User: How does a small protein hold a surface that is greasy in one stretch, charged in another and bare backbone in a third? That is the problem on this bacterial DUF5069 domain-containing protein, and a 63-residue minibinder is the starting point.
Target sequence: MEPLDLSTRPPRSPRAQLDGMLVLARTIDKWRAALPGGTSGEYPPGGLSGMFLSFFEISPQELLDVVAAVQADEDVVRWFRERTGLTDELRAAWNEEAEGHVVTDANRAYVYKTYPIAARNPQMTNLLDVLEADDLECFPNMKIS
Starting binder sequence: SDKGRYQALIAELRKAHDSGGNYDFSKILPIARYLAKESQKSDLFTGDEKKFVVNFYYSLILP

Reply: The target's M51, Y110, L127 and L131 offer nonpolar or aromatic surface, its E97 is a negative charge, and its G47 and L48 expose backbone that can hydrogen-bond. The binder answers with two helices and its C-terminal tail. F25, L29 and R33 lie along helix 2, V54, N55, Y58 and S59 along helix 3, and I61, L62 and P63 form the tail. Everything here, structures and binding changes alike, comes from computational modelling of the interfaces, not from measurement.

User: Start with P30→A, in the middle of the binder's helix 2. How does it affect the thermodynamic favourability of binding?

Reply: It goes up, according to the prediction, so A30 joins the baseline. Neither P30 nor A30 has a steady contact with the target. The change appears nearby, where the binder's S26 gains a hydrogen bond to the target's S54. A plausible reason is that alanine suits the middle of a helix better than proline, letting helix 2 sit slightly differently.

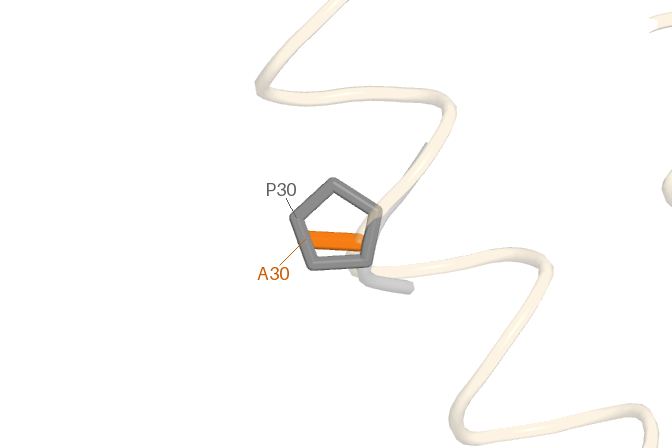
P30→A in close-up, with the old side chain in gray and the new one in orange; no target residue is close enough to be drawn. Here and below, any dashes link polar atoms that lie close in one sampled model; only those that persist from model to model count as bonds in the text.

User: S59 sits on helix 3 against the target's Y110. Is S59→G bad news for binding?

Reply: Neither good nor bad: predicted binding is about the same, and the baseline keeps S59. Serine's small side chain rests on Y110, while glycine, with no side chain, leaves only a trace of that contact. Since losing it costs so little, the serine probably contributes little.

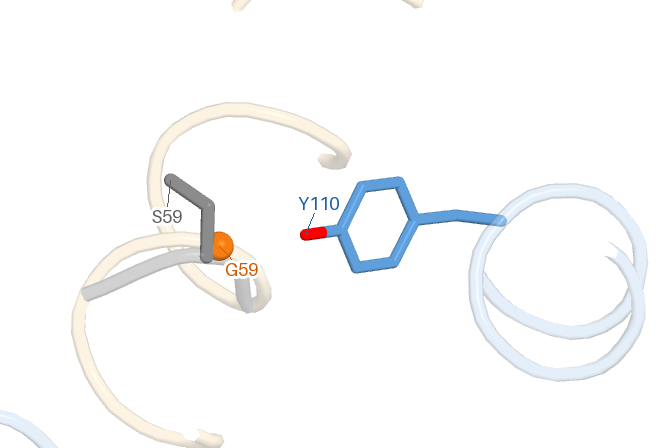
S59→G beside the target's Y110.

User: I only have budget for variants that improve binding. Does Y58→E, also on helix 3, qualify?

Reply: It doesn't; predicted binding drops sharply, and Y58 stays. In the baseline, Y58 lies against the target's N107, Y110 and L127. With E58 the model can't settle on a reliable placement for the binder, so there are no new contacts to read. The likely problem is that a charged, non-aromatic side chain is a poor replacement for a tyrosine ring beside Y110 and L127.

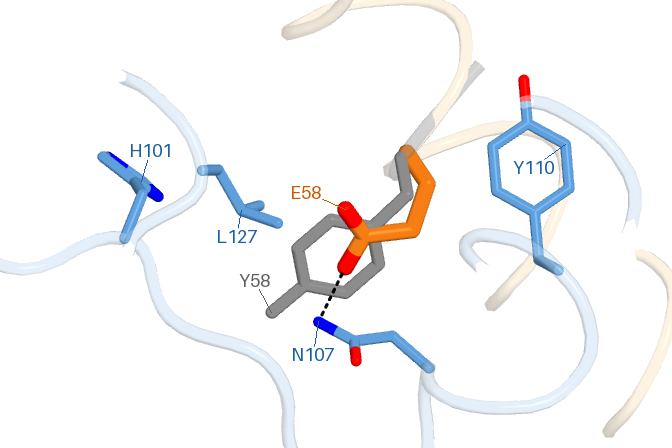
Y58→E near the target's H101, N107, Y110 and L127.

User: Now the tail. What does I61→M do to the favourability of binding?

Reply: It goes down, and by a large margin in the prediction, so I61 stays. This is a subtle case: M61 keeps the backbone hydrogen bonds with the target's L48 and still touches M51 and H101. What disappears is a neighbour's contact, the hydrogen bond from the binder's Y57 to H101. Perhaps the longer, more flexible methionine disturbs that neighbour, but the contacts only partly account for so large a loss.

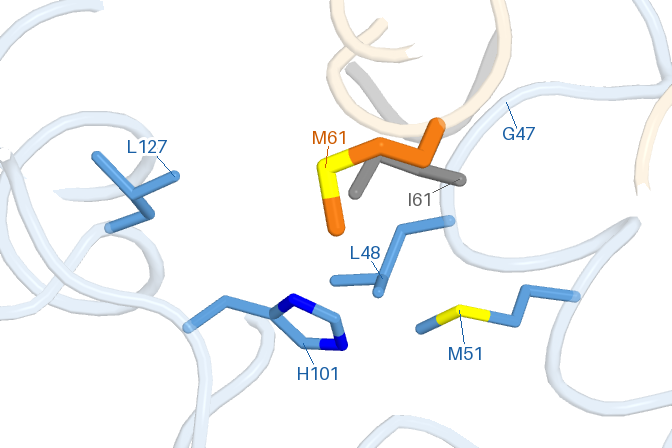
I61→M near the target's G47, L48, M51, H101 and L127.

User: Would N55→D, on helix 3, be bad news?

Reply: No, it's good news: binding is predicted to improve, and D55 enters the baseline. Both side chains lie against the target's Y110, and no new hydrogen bond or salt bridge appears. The substitution swaps a neutral polar group for a negative charge of nearly the same size, but the contacts don't show why that helps.

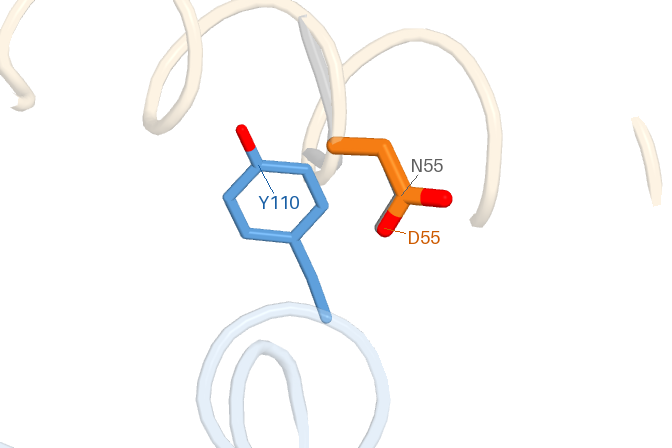
N55→D beside the target's Y110.

User: Does V54→A, one position earlier on helix 3, qualify for a budget that covers only improvements?

Reply: It doesn't; the mutant is predicted to bind far worse, so V54 stays. Valine touches both A106 and N107 on the target, whereas alanine reaches only A106. The simplest inference is that alanine is too small to fill the space valine occupied.

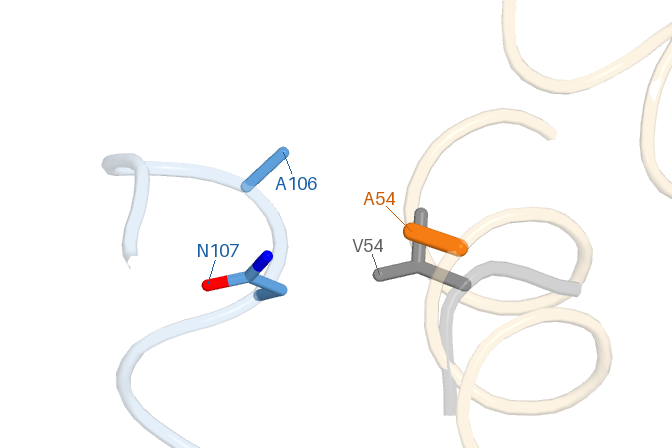
V54→A near the target's A106 and N107.

User: R33, on helix 2, pairs with the target's E97. How does R33→K change the favourability?

Reply: It is essentially unaffected in the prediction, and the baseline keeps R33. Lysine forms a salt bridge with E97 just as arginine does. That suggests the positive charge matters more here than which of the two residues carries it.

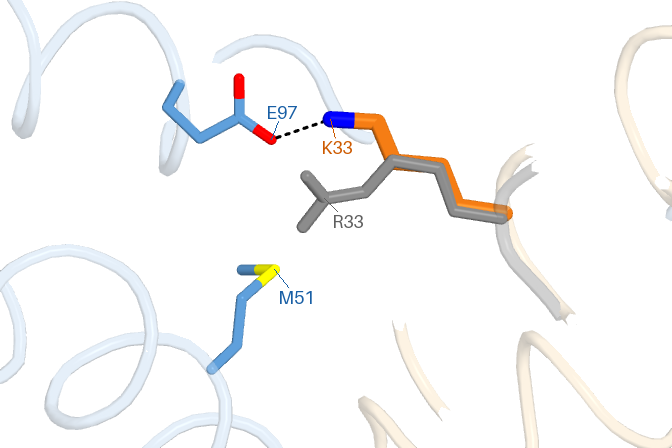
R33→K near the target's M51 and E97.

User: Back to the tail: is I61→L bad news?

Reply: Yes, predicted binding gets worse, though not as drastically as with methionine, and I61 is kept. L61 retains the backbone hydrogen bonds with L48 and the contacts with M51 and H101, and the binder's Q40 even gains a contact with the target's A106. Leucine is the same size as isoleucine but branches differently, which may matter in a snug spot. The listed contacts don't settle it.

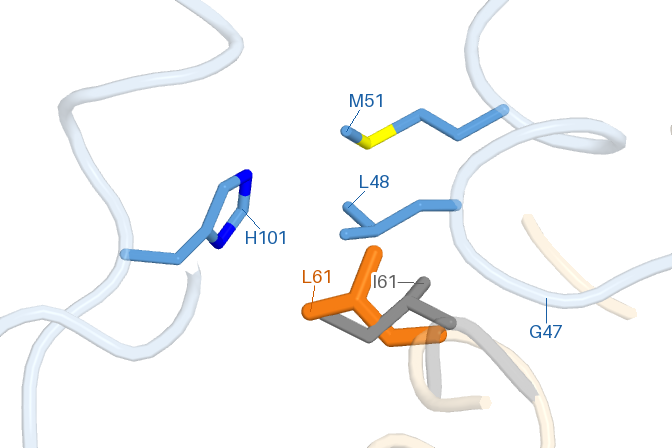
I61→L near the target's G47, L48, M51 and H101.

User: L29 faces the target's M51 from helix 2. Does L29→H qualify as an improvement?

Reply: It doesn't; binding is predicted to go down, and L29 stays. H29 still touches M51, so the contact survives in name. Its quality probably suffers, because histidine's ring is more polar than leucine's side chain and suits a nonpolar methionine less well.

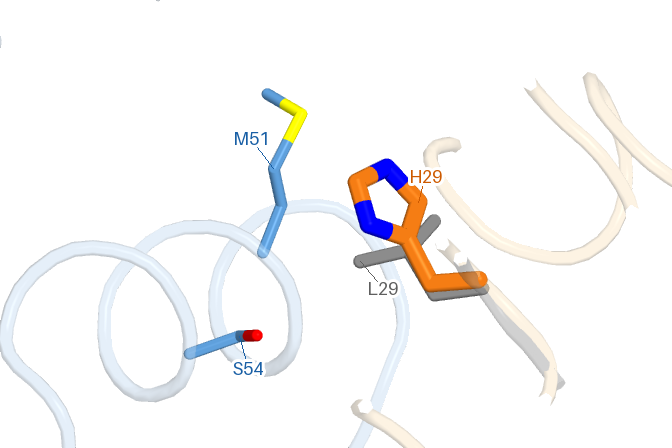
L29→H near the target's M51 and S54.

User: What happens to the favourability with I61→E, which puts a charge in the tail?

Reply: It falls steeply in the prediction, and the baseline is unchanged. I61 had M51 and H101 beside it and backbone hydrogen bonds to L48; for E61 the model finds no placement it can trust. Glutamate's negative charge is likely a bad match for the greasy side of M51.

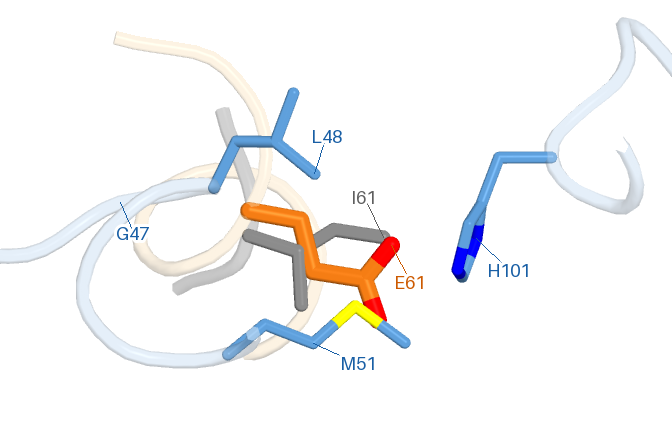
I61→E near the target's G47, L48, M51 and H101.

User: And L29→D on helix 2: bad news?

Reply: Yes, with a large predicted loss, so L29 remains. The leucine's contact with M51 can't be traced in the mutant, whose modelled position is unreliable. Aspartate is both shorter than leucine and charged, so it probably offers M51 very little.

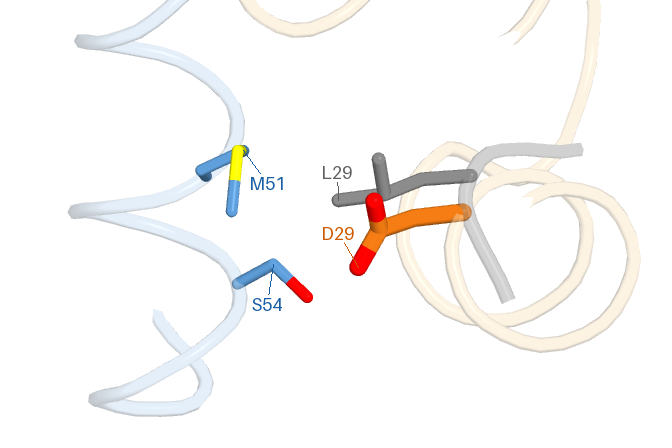
L29→D near the target's M51 and S54.

User: F25 lies near the start of helix 2, against the target's G46 and G50. Is F25→H worth a budget reserved for gains?

Reply: It isn't; predicted binding is much weaker, and F25 stays. The phenylalanine covers both glycines, while H25 keeps no steady contact with the target. Histidine is aromatic too, so a ring alone seems not to be enough; its smaller size and greater polarity are the likely handicaps.

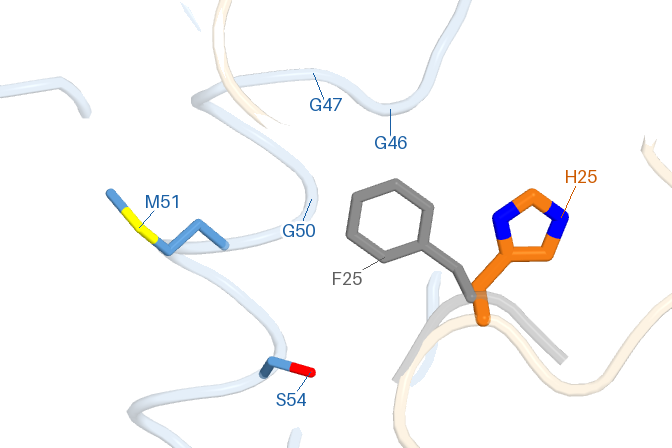
F25→H near the target's G46, G47, G50, M51 and S54.

User: L60, at the end of helix 3, meets the target's G47 through backbone hydrogen bonds. How does L60→N affect favourability?

Reply: It goes down severely, by prediction, and L60 is retained. Asparagine has the same kind of backbone, so those hydrogen bonds should be possible in principle, yet the model gives no dependable pose for the mutant. L60's side chain has no listed target contact, so the interface doesn't explain the loss. Swapping a greasy residue for a polar one may instead upset the binder itself.

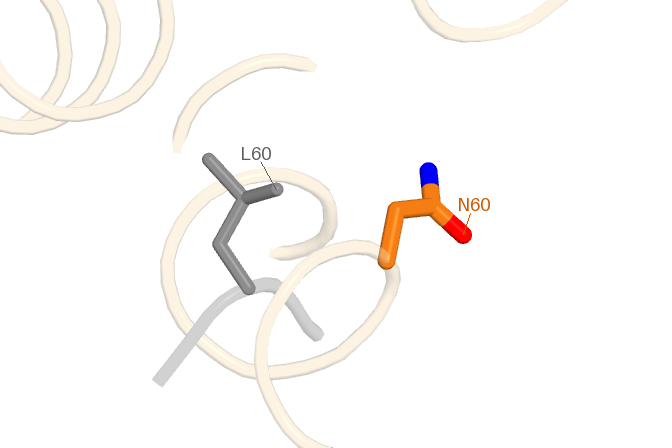
L60→N, with the mutant laid onto the earlier design's pose; no target residue is close enough to be drawn.

User: I61→Q is polar but uncharged. Is that still bad news?

Reply: Yes, the predicted loss is large, and I61 stays. As with glutamate, the binder can't be placed with confidence, so the tail's contacts with L48, M51 and H101 can't be counted on. Removing the charge doesn't rescue the position, which suggests that polarity itself is a poor fit there.

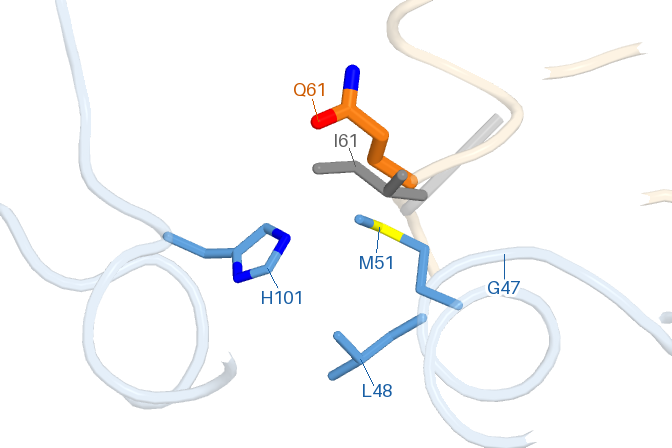
I61→Q near the target's G47, L48, M51 and H101.

User: S59→R goes the opposite way from glycine, to something long and charged. Does it earn a place among the improvements?

Reply: It doesn't; predicted binding is flat, so S59 remains. R59 still rests on Y110, and Q40 picks up a contact with A106, but neither shifts the overall result. Together with the glycine mutant, this suggests a tolerant position where side-chain size and charge matter little.

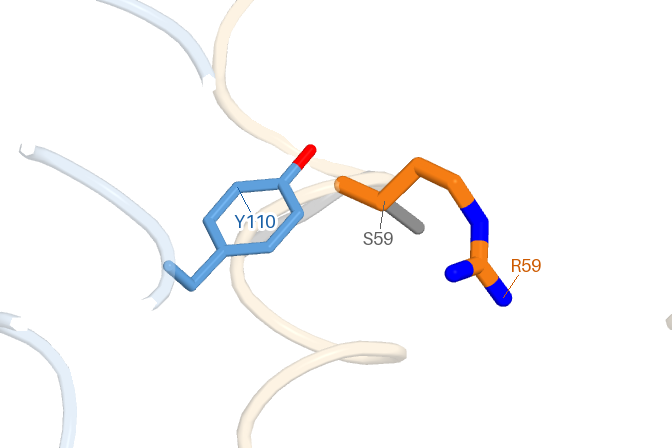
S59→R beside the target's Y110.

User: What does L29→F do to favourability, given that it is greasy and larger?

Reply: It goes down a long way in the prediction, and L29 stays. F29 keeps M51 and adds a contact with S54, so more contact doesn't mean better binding here. The ring is probably too bulky for the space that leucine fills.

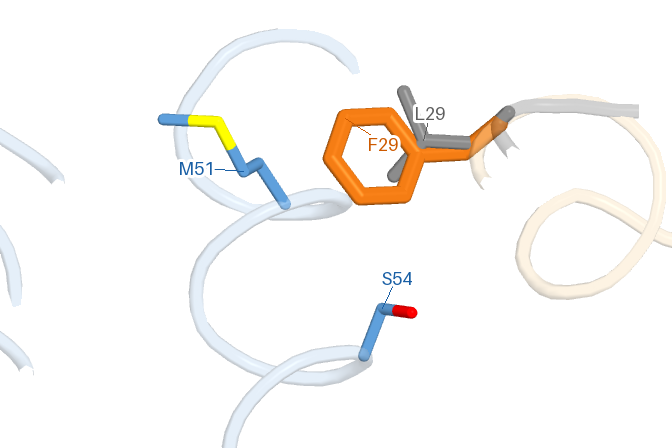
L29→F near the target's M51 and S54.

User: L62, in the tail, touches the target's Y115, L127 and L131. Is L62→G bad news?

Reply: No, it's good news: binding is predicted to improve, and G62 joins the baseline. The leucine's three contacts go, and the tail settles differently. G62 now makes the backbone hydrogen bonds with L48 that I61 made before, I61 reaches L127, Y57 lies against H101, and P63 forms a backbone hydrogen bond to R26. In exchange, L60 loses its backbone bonds with G47 and F25 its contact with G46. Glycine's lack of a side chain may be what allows the rearrangement.

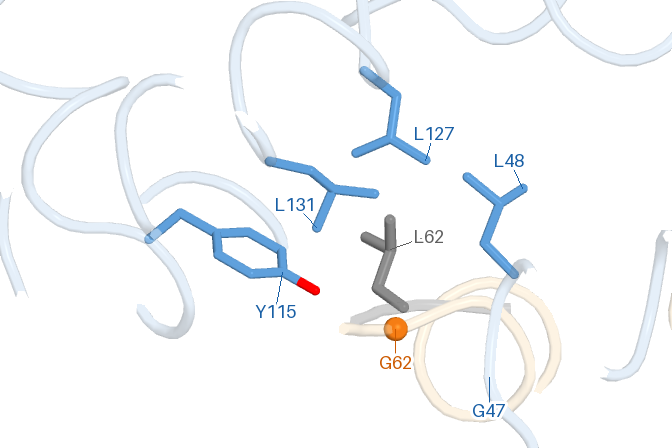
L62→G near the target's G47, L48, Y115, L127 and L131.

User: So which design comes out on top?

Reply: The one carrying P30→A, N55→D and L62→G, predicted to bind far better than the starting design.
Final binder sequence: SDKGRYQALIAELRKAHDSGGNYDFSKILAIARYLAKESQKSDLFTGDEKKFVVDFYYSLIGP

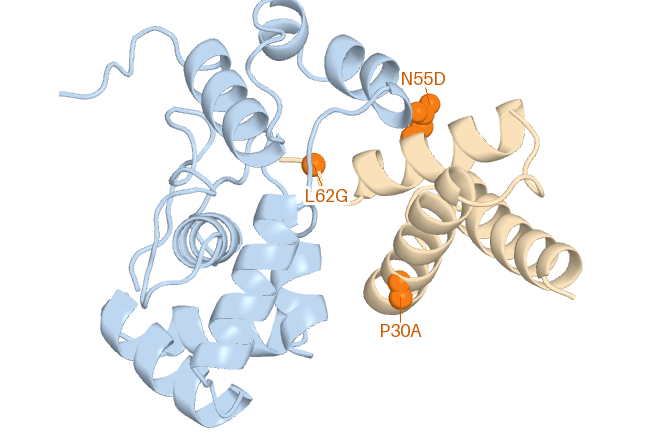
The whole final complex, with the target in pale blue, the binder in pale orange and the side chains that differ from the start as orange spheres.

User: What does this target want from a binder, then?

Reply: The predictions favor a greasy core with well-matched shapes. Keep leucine at 29 against M51, since histidine, aspartate and phenylalanine all lose. Keep isoleucine at 61, where even leucine and methionine fall short and glutamate and glutamine do much worse than leucine. Keep valine at 54 to reach A106 and N107, a large nonpolar ring at 25 over G50, and tyrosine at 58 among N107, Y110 and L127, where glutamate fails.

Position 33 needs a positive charge facing E97, and arginine or lysine will do. Position 59 accepts serine, glycine or arginine. Aspartate is favored over asparagine at 55 and leucine over asparagine at 60, though the contacts explain neither preference. Alanine does better than proline at 30, and glycine better than leucine at 62, where the tail's backbone bonding to L48 seems to matter more than another greasy side chain.

Above all, avoid putting acidic or polar groups where the binder meets M51, and don't assume that a preserved or added contact means stronger predicted binding.